Scientist: The target is a diacylglycerol/lipid kinase family protein from Flavobacteriaceae, possibly just one domain. Its site mixes greasy side chains, charged lysines and an exposed strand edge. How does a nanobody satisfy all three?

The target sequence is MDISWFLIVNPTAGNGKFDEKWKKIQAHLKNQKISYSFALTAHSKHEVTLAQQAINKGFTHIISVGGDGTLHHVINGIMTQNFIPTSKITVGVIPLGTGNDWIKTYGIS

The starting nanobody is EVQLQASGGGLVQPGGSLRLSCAASGITVSSVHMSWYRQAPGKQREVVATIFRSGSTYYQDSVEGRFTISRDMAKNTVYLQMNSLKPEDTAVYFCNAWRAGYGIDDYWGQGTQVTVSS

Predicted starting complex, target first:
């Protein structure tokens, strides 16, 4: 099965290093030949809407890129939609939090 | 101006086939994600199939193995080949083009009716 991932990206995360970290994340995804699309959040809780919209369009693989709050809102969006059963949806996490090594947290389930 | 022209609907017996077409103008079908949705009377509009910009696909469980989404770059057109049609596939089918950025931005075509009945 050819999988396309949808990344929900909080550009205010990353302890002032967002651009650098985001560039490295995209390079890694391309090196692993992972097909992906992304949307940047523009305001608080935008992750809820973006997750639901992506699922409504057929994305079943969602990655939260940001901190614990970003992940919380992504999960909330997934759990409150009814377009695709949640048992079919895979969530991954790429943290951009303070002091985190993003490479050791590719939790693709 | 983005325009999506859906066609190819009709009346067909159970087990039959139809091919829906969505001719696009104002965008290039390979530069965006393209989806087919359907809406039966009294139901919510639901995604049936998507061909992502990358060429990868998604199918709703109820149509997987029976429906195929594809695109023709030369004609700037997306197709939905619908085989082994069932009465529950009866709906108005809509073509949708969409992209992500600072949100999800989309464009809708007019619907085409598919009726599966003996």

Colleague: We can follow that edit by edit, with each chain numbered sequentially rather than by an antibody scheme. All structures and binding effects here are predicted, not measured. Each variant is compared with the baseline, the best design so far.

Scientist: In the binder's CDR2, Y58 rests against target G58, T60 and I84. Does Y58I improve binding over the starting design?

Colleague: Yes, predicted binding improves greatly, and this becomes the baseline. The isoleucine keeps only target G58, while binder Q44 gains target F83 and binder A100 gains target A39. Binder H33 and T50 lose hydrogen bonds. The contacts don't explain so large a gain, though shedding the bulky ring may let the binder settle better.

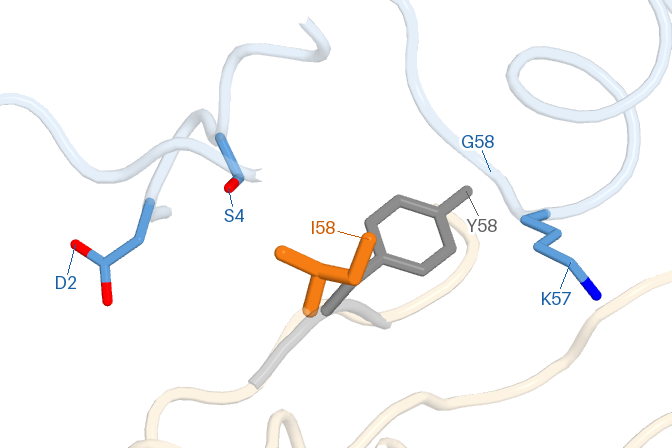
Y58I near target D2, S4, K57 and G58, with the old binder laid onto the new pose, the old side chain gray, the new orange and target residues blue. Dashes in these pictures mark polar contacts in a single prediction; the text counts only contacts that most of the models share.

Scientist: In CDR3, A100 touches target A39. Does A100T weaken or strengthen binding?

Colleague: It strengthens predicted binding and joins the baseline. Threonine packs against target F6, F38 and A39 and hydrogen-bonds to the F38 backbone. Its methyl and hydroxyl probably suit a spot where greasy groups border a strand edge.

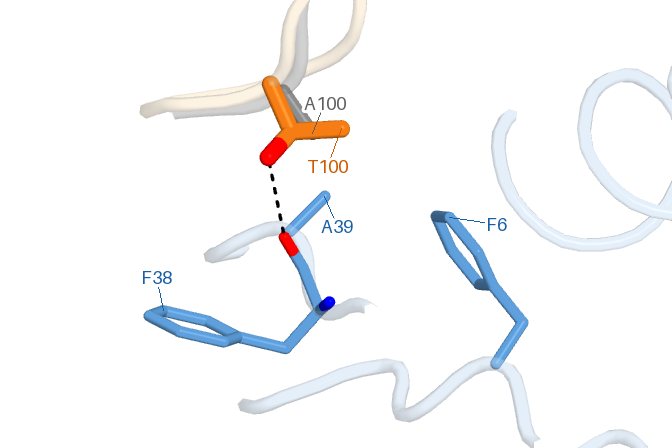
A100T beside target F6, F38 and A39.

Scientist: W98, also in CDR3, lies against target K57 and F59. Does W98Q help or hurt?

Colleague: It hurts badly in the prediction, so tryptophan stays. The variant has no reliable pose from which to read contacts. Glutamine presumably cannot replace a broad ring against a lysine chain and a phenylalanine.

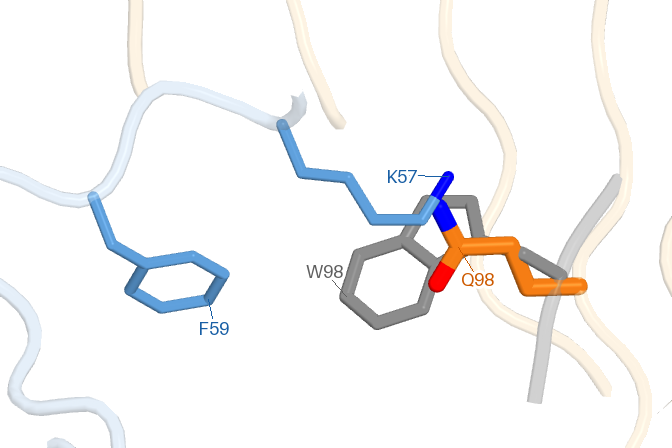
W98Q near target K57 and F59, with the variant laid onto the earlier design's pose.

Scientist: The binder's T57, in CDR2, just grazes target D2. After T57A, does it bind more or less avidly?

Colleague: Apparently neither; predicted binding looks unchanged, and the baseline stands. Alanine makes no lasting contact, which suggests threonine contributes little.

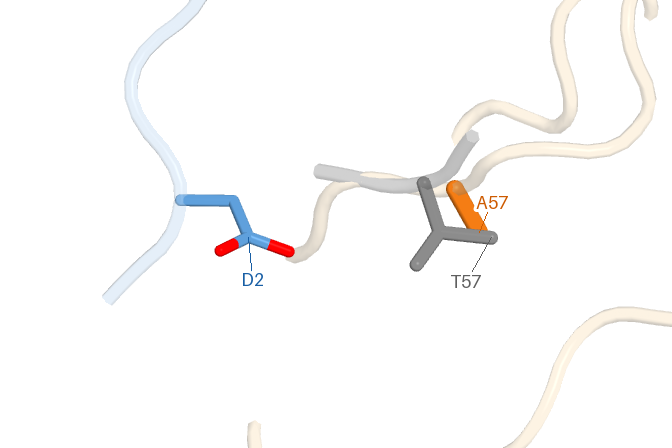
Binder edit T57A near target D2.

Scientist: Y102 in CDR3 covers target L40 and A42. Would Y102E be a stronger or weaker candidate?

Colleague: Weaker, the prediction suggests, so tyrosine remains. Glutamate keeps A42 but loses L40. A charged carboxylate is probably a poor cover for leucine.

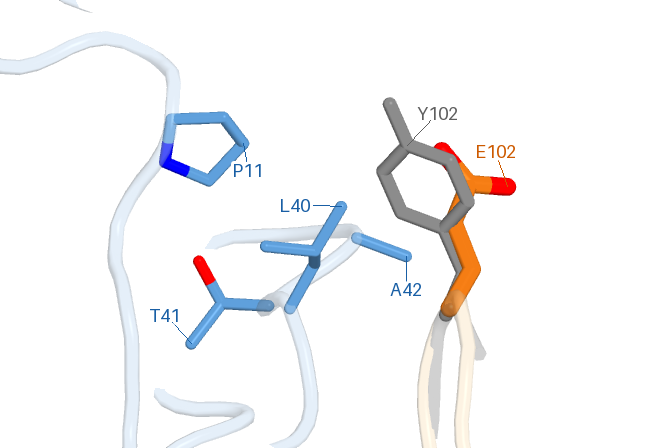
Y102E with target P11, L40, T41 and A42.

Scientist: Next door, G103 makes a backbone-to-backbone hydrogen bond with target L40. Does G103D improve on the baseline?

Colleague: No, predicted binding declines sharply. That bond disappears, aspartate merely brushes target H46, L50 and Q53, and binder I104 loses target L50 and K57. A side chain here may obstruct the close approach of the backbones.

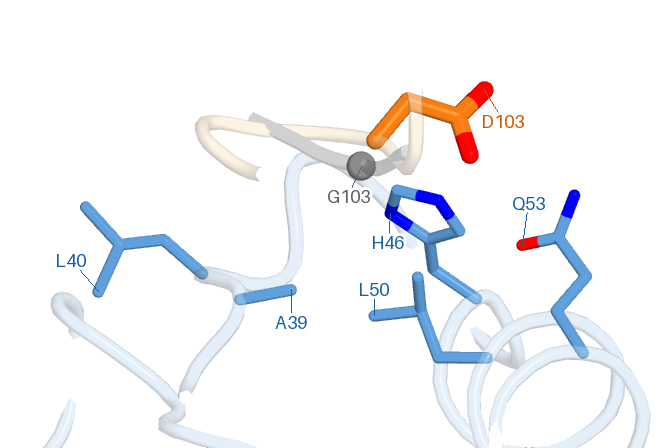
G103D among target A39, L40, H46, L50 and Q53.

Scientist: And does G103T, an uncharged replacement for that same bonded glycine, weaken or strengthen binding?

Colleague: It greatly weakens predicted binding, so glycine stays. Threonine finds no stable contact, and the L40 bond goes again. Binder T100 loses packing with target F38 and A39, and binder I104 with target L50. Charge alone cannot explain both results; the loop likely needs glycine's smallness or backbone freedom.

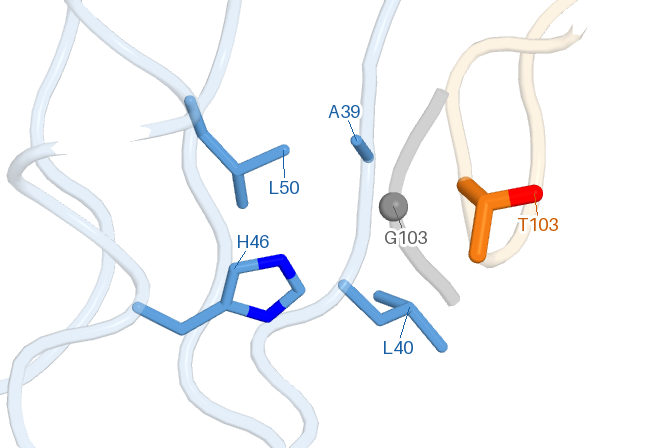
G103T among target A39, L40, H46 and L50.

Scientist: Back to binder W98, against target K57 and F59. Does W98Y help or hurt?

Colleague: It is predicted to hurt and is set aside. Tyrosine keeps K57 but misses F59. Binder G101 gains a backbone bond to target F38, but binder N96 loses its bond to target K57 and binder T100 loses packing. The larger indole seems needed to span both partners.

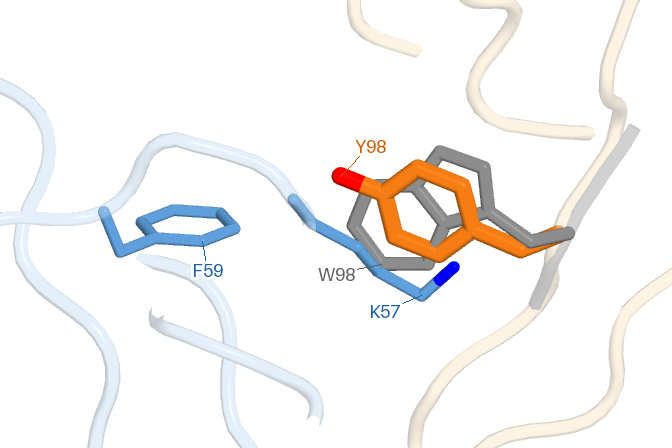
W98Y beside target K57 and F59.

Scientist: T50 in CDR2 only skims target K57. After T50E, is binding more or less avid?

Colleague: Much less avid in the model, so threonine remains. Glutamate packs against the lysine without forming a salt bridge, and the pose shifts. Binder H33 and Y37 gain bonds to target K57, but Y37 loses its bonds to target N56. The longer, charged side chain may fit poorly here despite the opposite charge nearby.

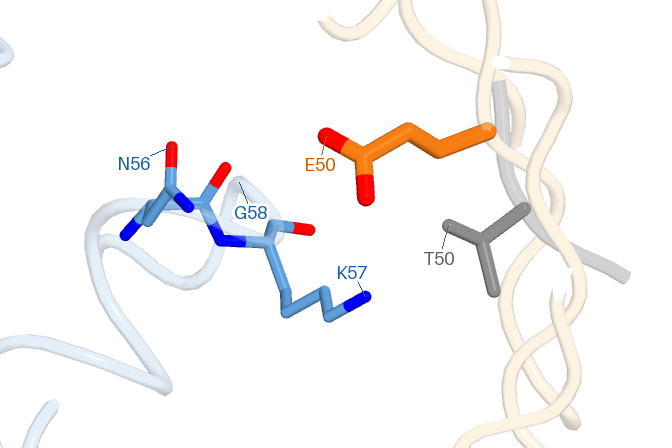
T50E near target N56, K57 and G58.

Scientist: Binder T57 has just that faint contact with target D2. Would T57K be a stronger or weaker candidate?

Colleague: Neither; it is predicted to be equivalent, and the baseline holds. The new lysine forms no persistent contact, even with the aspartate, so it probably faces solvent.

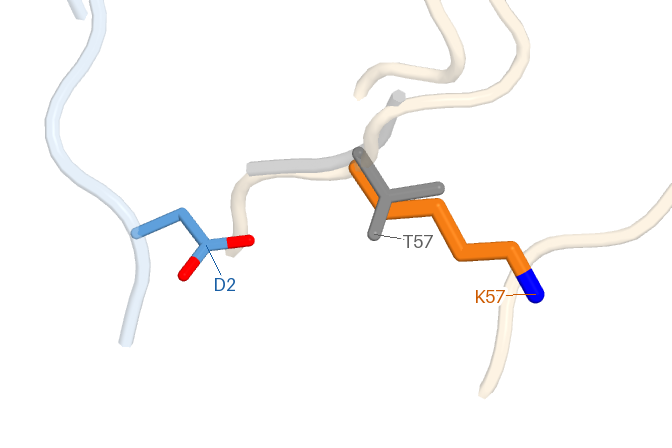
Binder edit T57K near target D2.

Scientist: I104 in CDR3 nestles against target F6, L50, Q53 and K57. Does I104L improve binding over the baseline?

Colleague: No, predicted binding is on a par, and isoleucine is kept. Leucine holds all but L50, while binder Y37 gains a hydrogen bond to target K57. This patch seems to accept either greasy shape.

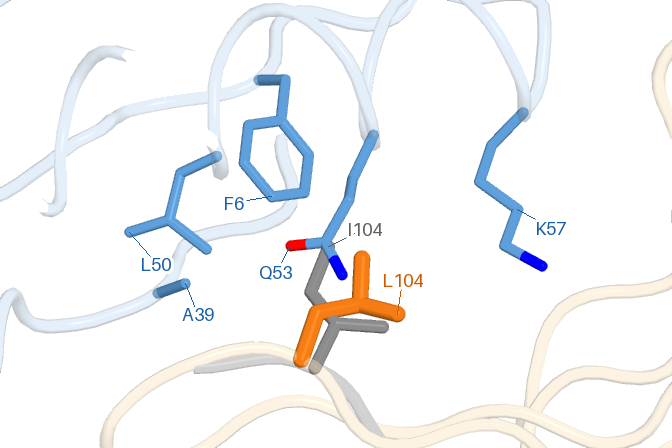
I104L among target F6, A39, L50, Q53 and K57.

Scientist: H33 in CDR1 hardly reaches target S37. Does H33W weaken or strengthen binding?

Colleague: It weakens predicted binding greatly and is dropped. The new ring packs against target S37 and F59, but the pose moves. Binder W98 trades target F59 for F6 and Q53, and binder Y37 loses its bond to the target N56 backbone. The added bulk probably displaces better contacts.

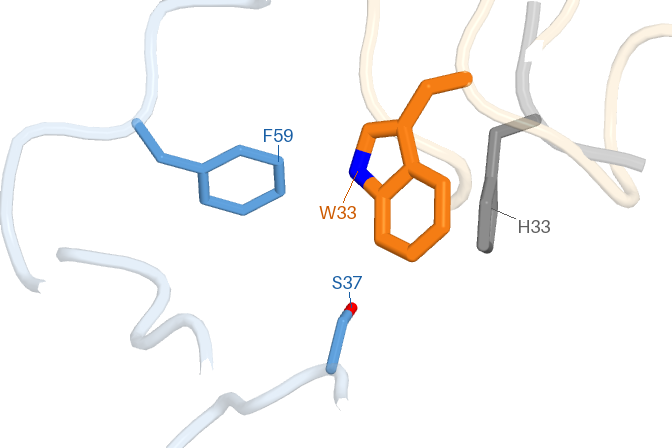
H33W beside target S37 and F59.

Scientist: Binder T100 packs against target F6, F38 and A39 and bonds to the F38 backbone. Does T100V help or hurt?

Colleague: It hurts, by prediction. Valine keeps all three packing partners but cannot make the hydrogen bond. Binder Y102 gains target T41, and binder I104 loses target K57. Since valine nearly matches threonine's shape, the hydroxyl probably matters.

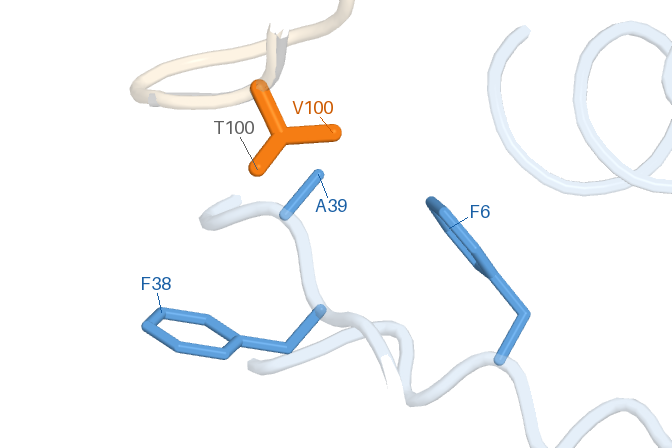
T100V beside target F6, F38 and A39.

Scientist: D106 in CDR3 forms a salt bridge with target K57. After D106Y, is binding more or less avid?

Colleague: Far less avid, as modelled, so aspartate stays. The binder adopts a different pose, with tyrosine against target M79 and T86 and hydrogen-bonded to T86. The lost charge pair likely helps anchor the baseline's orientation.

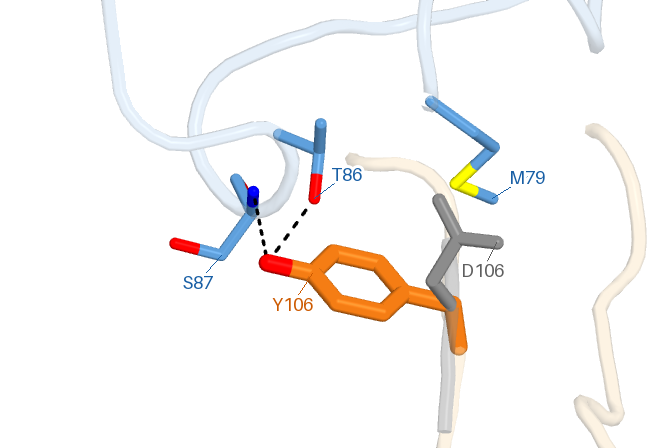
D106Y near target M79, T86 and S87, with the old binder laid onto the new pose.

Scientist: Take binder T100 again, with its packing and its bond to target F38. Would T100N be a stronger or weaker candidate?

Colleague: Weaker, the model suggests, so threonine stays. Asparagine keeps its bond and packing with F38 but loses target F6 and A39, and binder N96 loses its bond to target K57. Together with valine, this suggests the position needs both packing and a hydrogen bond.

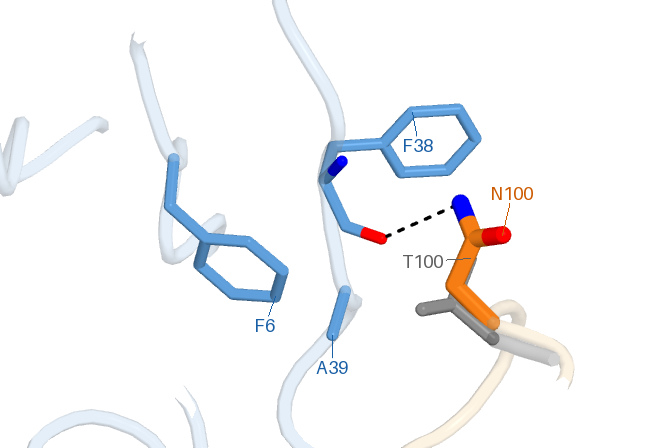
T100N beside target F6, F38 and A39.

Scientist: In the current baseline, binder I58 only brushes target D2, S4, K57 and G58. Does I58S improve binding?

Colleague: No, predicted binding is on a par, and isoleucine remains. Serine makes no regular contact, and binder N96 loses its bond to target K57. The earlier gain here therefore probably owes more to removing tyrosine than to adding isoleucine.

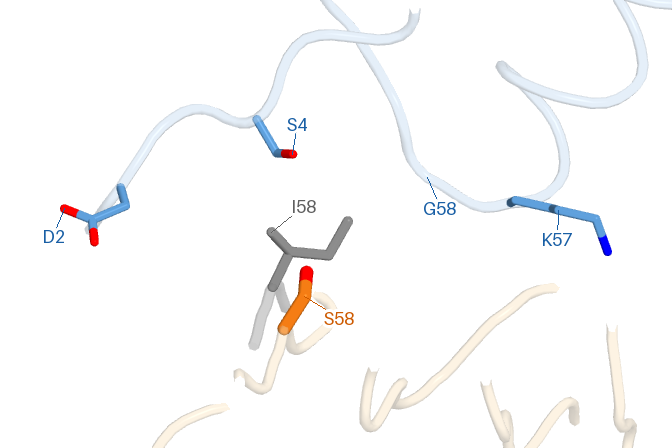
I58S near target D2, S4, K57 and G58.

Scientist: F52 in CDR2 leans on target S4 and F59. Does F52L weaken or strengthen binding?

Colleague: It strengthens predicted binding and enters the baseline. Leucine keeps only F59. Binder H33 regains its hydrogen bond to target S37, binder Y37 swaps one bond from target N56 to K57, and binder I104 loses target K57. A smaller greasy side chain may let its neighbours seat better.

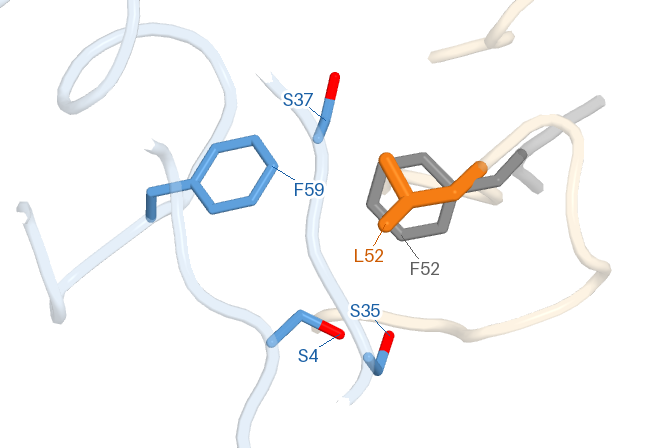
F52L among target S4, S35, S37 and F59.

Scientist: Which design comes out best overall?

Colleague: The one carrying Y58I, A100T and F52L. Its predicted binding is far better than the start's, and its interface is modelled with confidence.

Its sequence is EVQLQASGGGLVQPGGSLRLSCAASGITVSSVHMSWYRQAPGKQREVVATILRSGSTIYQDSVEGRFTISRDMAKNTVYLQMNSLKPEDTAVYFCNAWRTGYGIDDYWGQGTQVTVSS

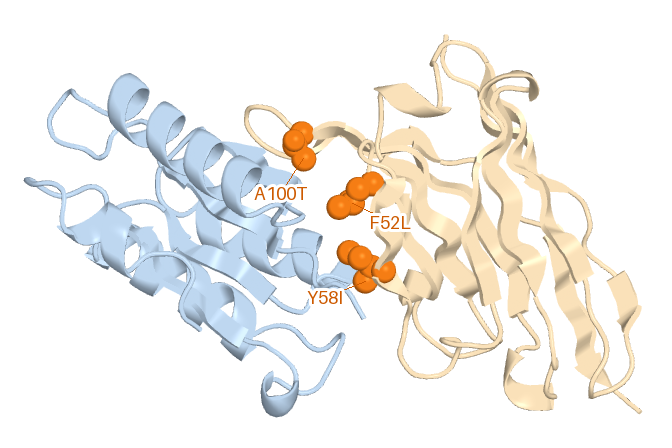
The final complex, with the target pale blue, the binder pale orange and side chains that differ from the start as orange spheres.

Scientist: So what does this target want from a binder?

Colleague: The predictions favor surrounding target K57 with the binder's D106 for charge pairing, N96 and Y37 for hydrogen bonds, and W98, whose broad ring also reaches target F59. Along target F38 to L40, they favor binder T100 for both packing and a hydrogen bond, Y102 to cover the leucine, and G103 for backbone pairing. Binder position 104 takes isoleucine or leucine against target F6.

In CDR2, they favor leucine at 52 and isoleucine or serine at 58 over the original rings, while binder position 57 tolerates varied side chains. They disfavor tryptophan at binder position 33, glutamate at 50 or 102, replacing the glycine at 103, and giving up the large ring at 98 or the salt bridge at 106.